Interviewer: The target is the uncharacterized protein MJECL19 from Methanocaldococcus jannaschii.

Target sequence: MESKEFDDDKIKIISMTPKSEKSDKIVMQIVEEFINSFPDDRYKFRVLLKVAELICKNGLCNEAFLILDKIPDSYYKSSALYKMADILYRNKEHDRLIQIAEKIPDDYKKSEVLLKVVELLCESGKYDEAINIAEKIPDNYYKSEALFKIAETLSNKGYYDKAVEIAEKIPDNF

Starting minibinder: MTELEKYMRELAKTHPKVYDQAIEIATLLKSGDEDKAEAIFNNMPKSSKILVGRGFDIGIKEAAN

Co-folded model of the target and the binder:
Amino acid sequence: MESKEFDDDKIKIISMTPKSEKSDKIVMQIVEEFINSFPDDRYKFRVLLKVAELICKNGLCNEAFLILDKIPDSYYKSSALYKMADILYRNKEHDRLIQIAEKIPDDYKKSEVLLKVVELLCESGKYDEAINIAEKIPDNYYKSEALFKIAETLSNKGYYDKAVEIAEKIPDNF
Amino acid sequence: MTELEKYMRELAKTHPKVYDQAIEIATLLKSGDEDKAEAIFNNMPKSSKILVGRGFDIGIKEAAN
Repeated sequence: MESKEFDDDKIKIISMTPKSEKSDKIVMQIVEEFINSFPDDRYKFRVLLKVAELICKNGLCNEAFLILDKIPDSYYKSSALYKMADILYRNKEHDRLIQIAEKIPDDYKKSEVLLKVVELLCESGKYDEAINIAEKIPDNYYKSEALFKIAETLSNKGYYDKAVEIAEKIPDNF
Repeated sequence: MTELEKYMRELAKTHPKVYDQAIEIATLLKSGDEDKAEAIFNNMPKSSKILVGRGFDIGIKEAAN
């Protein structure tokens, strides 16, 4: 039986964002059939990033992270996880931001995200956690900025002895 | 004309059944009939699934703009 209906209003239903978590998962499954048909991993990774960004904006950031974490190429994985981290930082989701930072292969991008985690932890008054994260930062420039931020915040809150202790941990070679 | 409209008009000409199924799947998802939408999609041949997936990929990207 031939379709008699072809109009632009029917086509637009495909571009409508589903209203539920289950619908979003099914849409992702549908899109993945197309994405996985490409032999060129570079094109596939660019499309996966775009889909993950949309899914995260719709509240499914854990699903988006799982998709991006499976990217085998370290350059594209780092770029994708960094962009996801920017969304999480704007949303103040420091726990998820830590999880993403640990999976970023590139030390420079990882360090930048971990500095953002330190900033959020300081804002939340979680200074011991902020110190622990700062000490894990691979790049010494970002580690220094993180330790400085912690010391500054402690000093502004009147914790002067602790602020001095943290400042003494700042690497001398920046 | 949008990229989605260009694609879907061509799909309707070349694969009219797949076009109808893509519209039905999207309609069922909008109405909350997710199990029916999933069943239709999962029962499609792989080549048809790829064509539907391309349409949804274009549609999602345009909705994000």

Designer: Every structure and binding outcome here is a computed prediction, not a measurement.

Interviewer: The first round makes Y19F, I58E and I60L in the binder. What happens?

Designer: The starting design has no reliable placement on the target, so its contacts are unknown. The substitutions are predicted to strengthen binding, and the result becomes the parent sequence, on which further changes are made. Phe19, in helix 2, meets target Phe6 and Ile11. In helix 4, Leu60 lies against target Val27 and Ile55, while Glu58 makes no lasting contact. Better hydrophobic fit probably helps, though no single substitution can take the credit.

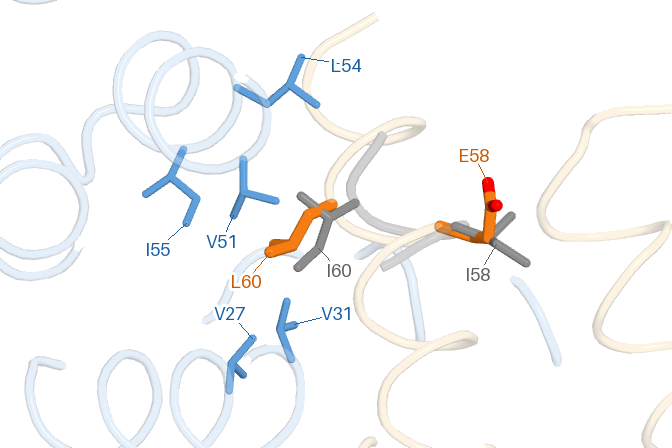
I60L and I58E near target Val27, Val31 and Ile55, with old side chains gray, new ones orange and target residues blue. Throughout, dashed lines are the polar contacts of just the one model drawn; only those that persist from model to model count as bonds in the text.

Interviewer: What about F56M, E62Y and A64W, all in helix 4?

Designer: Phe56 rests on target Ile14, Val27 and Ile30, Glu62 on target Ser15, and Ala64 on target Leu54. The combination is computed to be strongly unfavorable. The binder loses its defined placement, perhaps partly because methionine cannot replace a ring spanning that hydrophobic patch.

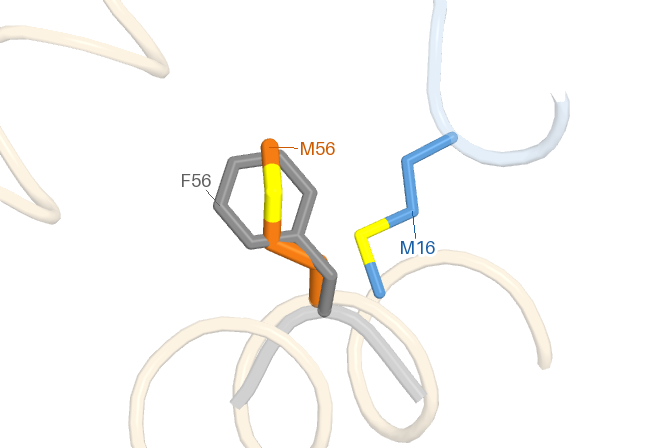
F56M near target Met16, with the old binder laid onto the new pose.

Interviewer: And K30L with K49Y?

Designer: Lys30, in helix 2, touches target Ile13, and Lys49, in helix 4, touches target Glu33. Replacing them is predicted to weaken binding greatly. No dependable complex emerges; losing a positive charge beside the target's glutamate may contribute.

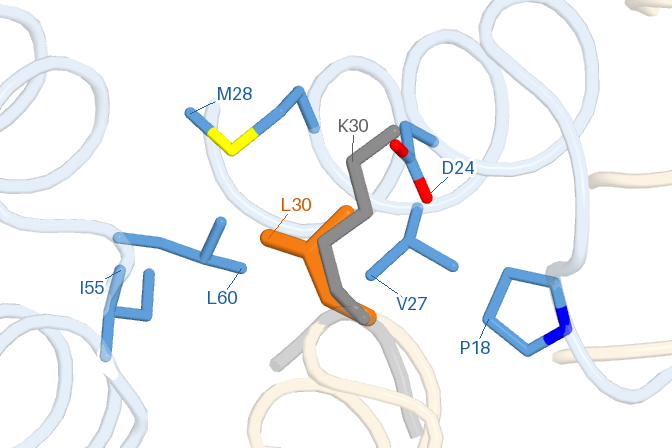
K30L near target Pro18, Asp24 and Val27, with the old binder overlaid on the new pose.

Interviewer: How do D57I, G59A and L60I fare?

Designer: In helix 4, Asp57 lies against target Val31 and Phe34, Gly59 grazes target Ile14 and Ser15, and Leu60 meets target Val27 and Ile55. The set is predicted to be harmless but no gain, so the parent sequence stays. Ile57 additionally reaches target Ile35, Val47 and Val51, Ala59 touches target Ser15, and Ile60 shifts to target Leu54. Helix 2 loses some packing, so gains and losses may cancel.

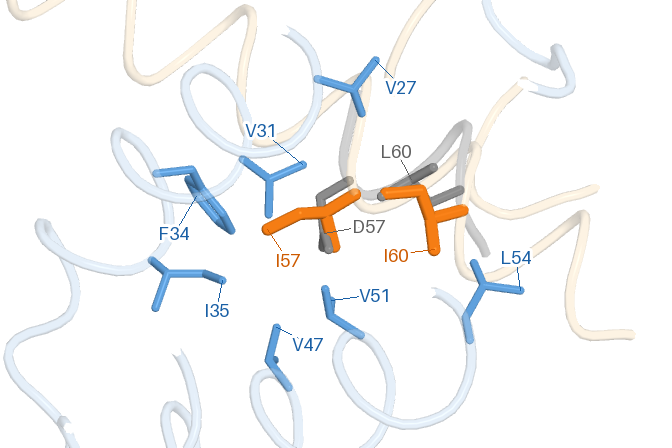
D57I and L60I among target Val31, Phe34, Val51 and Leu54.

Interviewer: What do K30N, R54K and A64D do?

Designer: The old residues touch target Ile13, Phe34 and Leu54, respectively. This round is predicted to be harmful. The binder's position becomes uncertain, and putting a charged aspartate beside a leucine is one plausible cost.

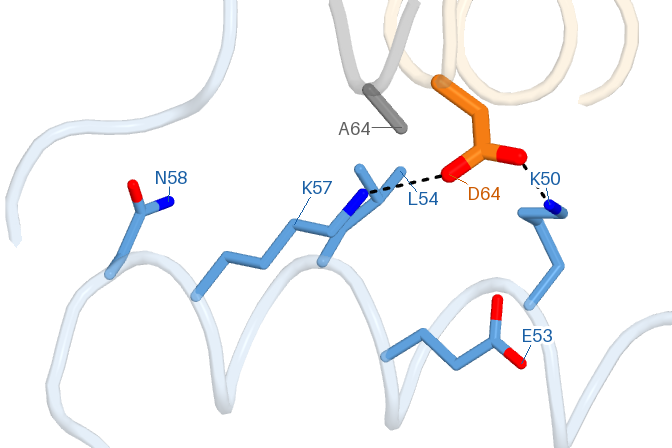
A64D near target Leu54, Lys57 and Asn58.

Interviewer: Suppose the substitutions are R9L, F19I and E62L.

Designer: Arg9, in helix 1, touches target Phe6 and forms a salt bridge with target Asp8. Phe19 contacts target Phe6 and Ile11, and Glu62 target Ser15. Binding is predicted to weaken sharply. There is no trustworthy arrangement, possibly because a salt bridge and an aromatic ring vanish from the same region.

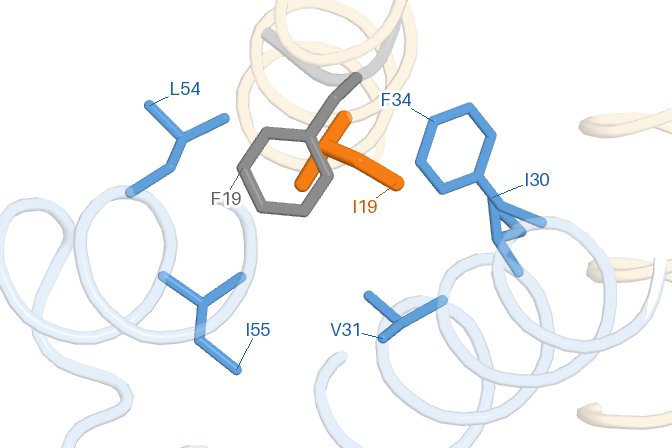
F19I near target Ile30, Val31 and Phe34, with the old binder superimposed on the new pose.

Interviewer: What comes of E34D and I50Q?

Designer: Glu34, in helix 3, hydrogen-bonds to target Ser20 and Ser23 and lies along target Lys22 and Ile26. Ile50, in helix 4, meets target Phe34 and Ser37. The pair is computed to be highly unfavorable, leaving no clear binding mode. Aspartate may be too short for the serines, or glutamine too polar for the phenylalanine.

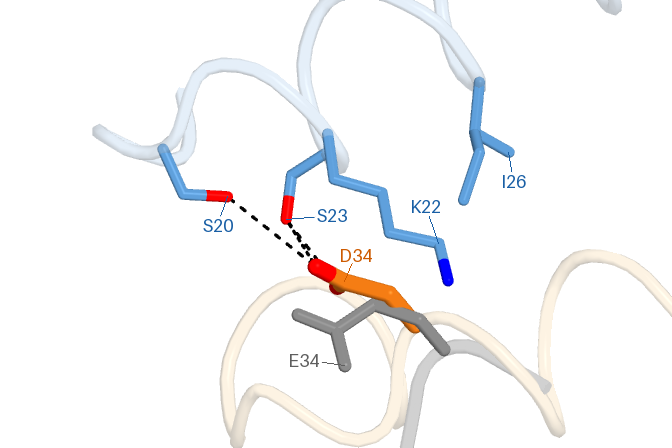
E34D beside target Ser20, Lys22, Ser23 and Ile26.

Interviewer: And K49R, D57A and G59A?

Designer: Lys49 touches target Glu33, Asp57 meets target Val31 and Phe34, and Gly59 skims target Ile14 and Ser15. These changes are computed to be neutral and are not kept. Arg49 adds a salt bridge to target Glu33 and Ala59 packs more fully, but Ala57 retains only target Phe34. Binder Arg9 and Phe19 also release target Phe6, perhaps offsetting the gains.

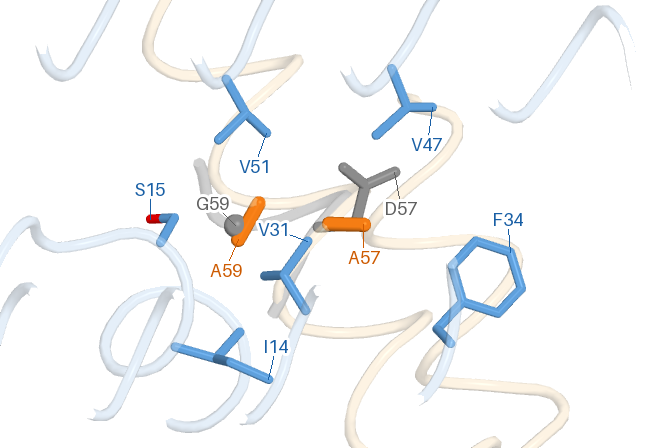
D57A and G59A near target Ile14, Ser15, Val31 and Phe34.

Interviewer: What about just G59A and L60I?

Designer: Gly59 again starts by target Ile14 and Ser15, and Leu60 against target Val27 and Ile55. The pair is predicted to be very harmful, with no settled placement. Since it is tolerated alongside D57I, a hydrophobic side chain at binder position 57 appears to compensate.

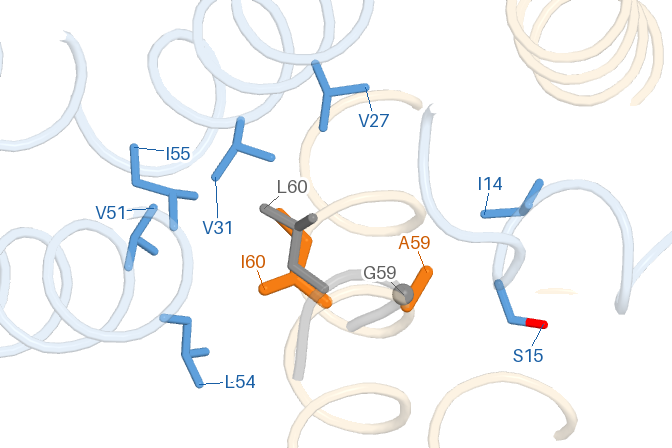
L60I and G59A near target Ile14, Ser15, Val27 and Ile55.

Interviewer: And if I40L accompanies G59A and L60I?

Designer: Ile40, in helix 3, has no consistent target contact; the other two start as before. This is predicted to weaken binding relative to the parent sequence, though less than the pair alone. Placement remains unreliable, so contacts cannot explain the difference.

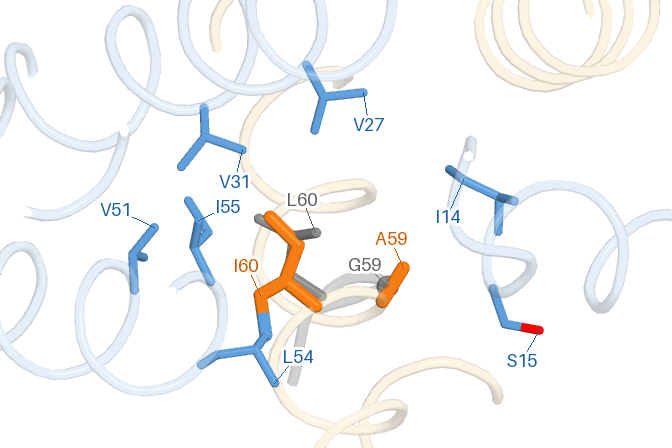
L60I and G59A with target Ser15, Val27, Leu54 and Ile55.

Interviewer: How about I23Y and G53W?

Designer: Ile23, in helix 2, sits against target Lys10, Ile13 and Ile14. Gly53, in helix 4, just brushes target Ile30, Val31 and Phe34. The round is computed to be severely unfavorable. No convincing complex forms, suggesting that one or both bulky rings lack room.

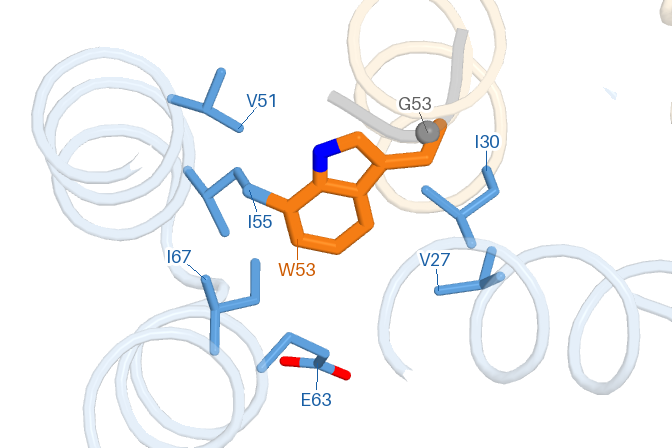
G53W near target Val27, Ile30 and Val51, with the old binder laid onto the new pose.

Interviewer: What happens with K30R and D57L?

Designer: Lys30 contacts target Ile13, and Asp57 target Val31 and Phe34. Together the substitutions are predicted to be helpful, and both enter the parent sequence. Arg30 adds target Met16, while Leu57 keeps aspartate's partners. Leucine probably suits that nonpolar surface better, although arginine's reach could also matter.

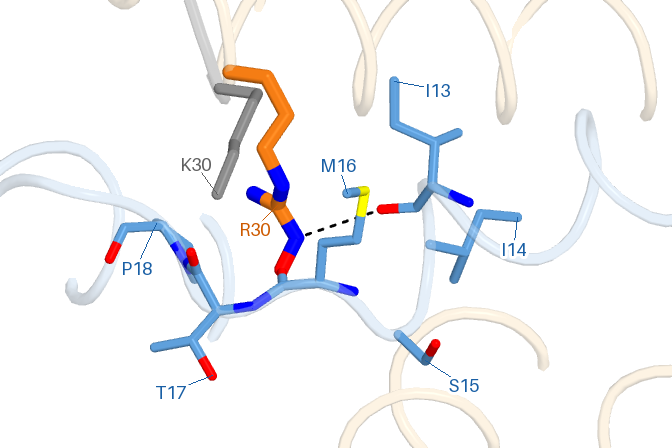
K30R beside target Ile13, Met16 and Pro18.

Interviewer: And G55W with L60W?

Designer: Gly55, in helix 4, lightly touches target Ile14, and Leu60 meets target Val27 and Ile55. The tryptophans are computed to be unfavorable. Trp55 rests on target Ile14, and Trp60 spreads to target Pro18, Met28, Val31 and Leu54. However, binder Leu4, Met8 and Arg9 lose their contacts with target Ile11, Ile14 and Asp8, respectively, so the bulk may displace helix 1.

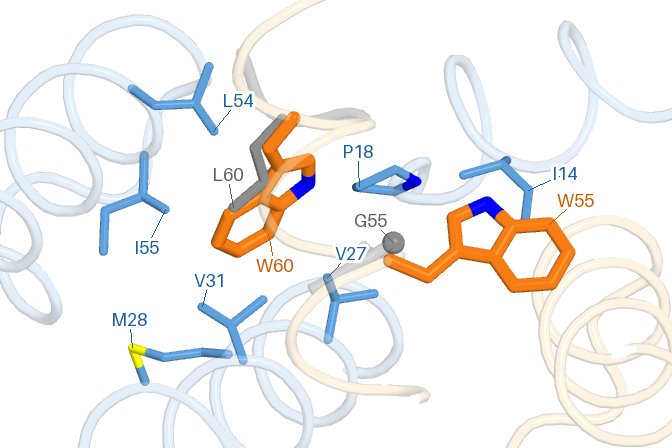
L60W and G55W among target Ile14, Pro18, Val27 and Ile55.

Interviewer: What do K46R and A64M bring?

Designer: At opposite ends of helix 4, Lys46 scarcely reaches target Glu33, and Ala64 grazes target Leu54 and Asn58. The pair is predicted to strengthen binding slightly and joins the parent sequence. Arg46 forms a salt bridge with target Glu33, and Met64 lies against target Leu54, Ile55 and Asn58. Either longer side chain may help by closing a gap.

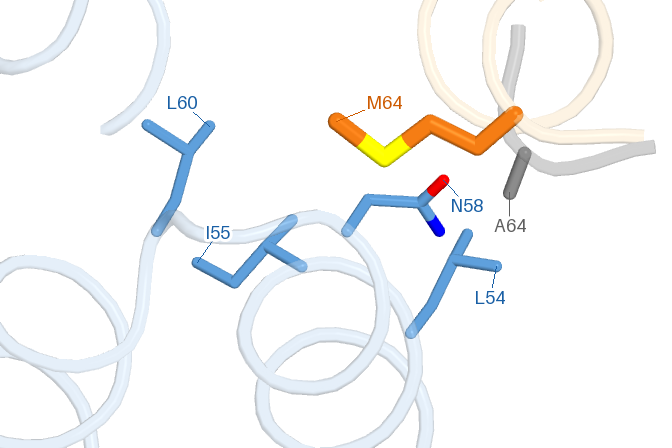
A64M near target Leu54, Ile55 and Asn58.

Interviewer: How do R30N and R54K compare?

Designer: Arg30 touches target Ile13 and Met16, and Arg54, in helix 4, target Phe34. The swaps are predicted to be harmless, without improving on the parent sequence, which stays. Asn30 hydrogen-bonds to the backbone of target Ile13 and Met16, and Lys54 keeps target Phe34. Binder Glu34 loses its hydrogen bond to target Ser23, possibly evening things out.

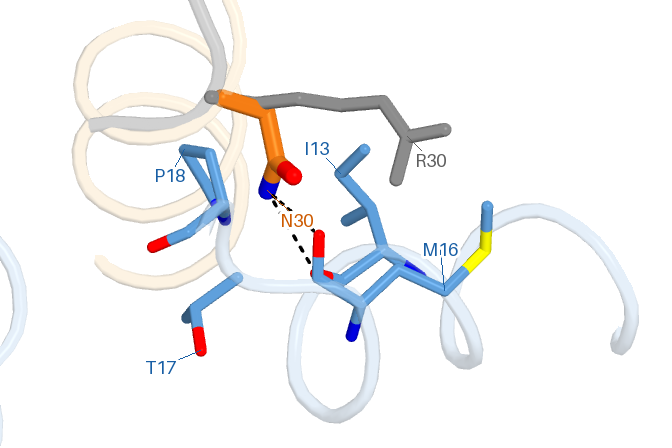
R30N beside target Ile13, Met16 and Pro18.

Interviewer: What about K61L and M64D?

Designer: Near the end of helix 4, Lys61 brushes target Leu54, and Met64 covers target Leu54, Ile55 and Asn58. Binding is predicted to weaken. Leu61 settles against target Leu54, but Asp64 holds only target Asn58, adding a backbone hydrogen bond. Lost hydrophobic contact is a likely cause, consistent with the A64D round, though neither isolates the aspartate.

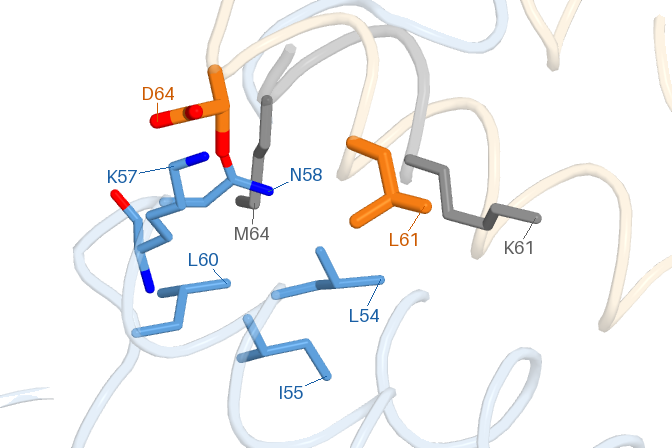
M64D and K61L near target Leu54, Ile55 and Asn58.

Interviewer: And E5Q, G55F and E62Q?

Designer: Glu5, in helix 1, sits near the like-charged target Asp8, Gly55 skims target Ile14, and Glu62 touches target Ser15. The set is computed to be neutral and is not adopted. Gln5, Phe55 and Gln62 contact target Ile11, Ile14 and Ser15, respectively. Binder Met8 loses target Ile14 and Phe19 loses target Ile11, which may cancel any relief of repulsion.

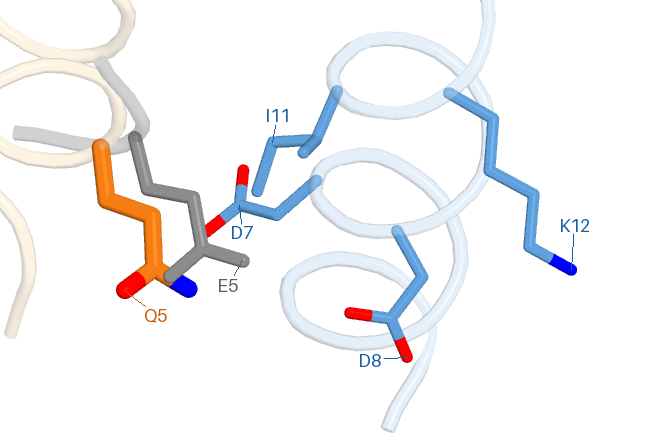
E5Q near target Asp7, Asp8, Ile11 and Lys12.

Interviewer: Which design is best overall?

Designer: The one carrying Y19F, K30R, K46R, D57L, I58E, I60L and A64M. It is computed to be far more favorable than the start, with moderate confidence in its interface.

Final sequence: MTELEKYMRELAKTHPKVFDQAIEIATLLRSGDEDKAEAIFNNMPRSSKILVGRGFLEGLKEAMN

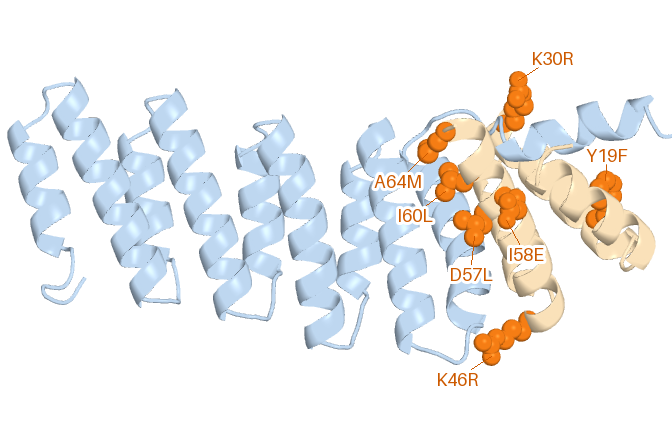
The final complex, with the target pale blue, the binder pale orange and side chains that differ from the start as orange spheres.

Interviewer: So what does this target want from a binder?

Designer: The predictions favor a hydrophobic face on helix 4: aromatic Phe56 against target Ile14, Val27 and Ile30, Ile50 and Leu57 against target Phe34, and Leu60 and Met64 around target Ile55. Binder Phe19 and Ile23 extend that nonpolar cover to target Ile11, Ile13 and Ile14. Around it, they favor long polar side chains: Glu34 for target Ser20 and Ser23, Arg9 for target Asp8, and Arg46 for target Glu33. Binder position 30 accommodates arginine or, in the later background, asparagine.

Because the substitutions come in groups, what to avoid is an inference. The predictions lean against large rings at binder positions 23, 53 and 60, aspartate at 64, shortening Glu34, and combining Ala59 with Ile60 while Asp57 remains. Extra contacts at one position may gain nothing if they disturb the rest of the interface.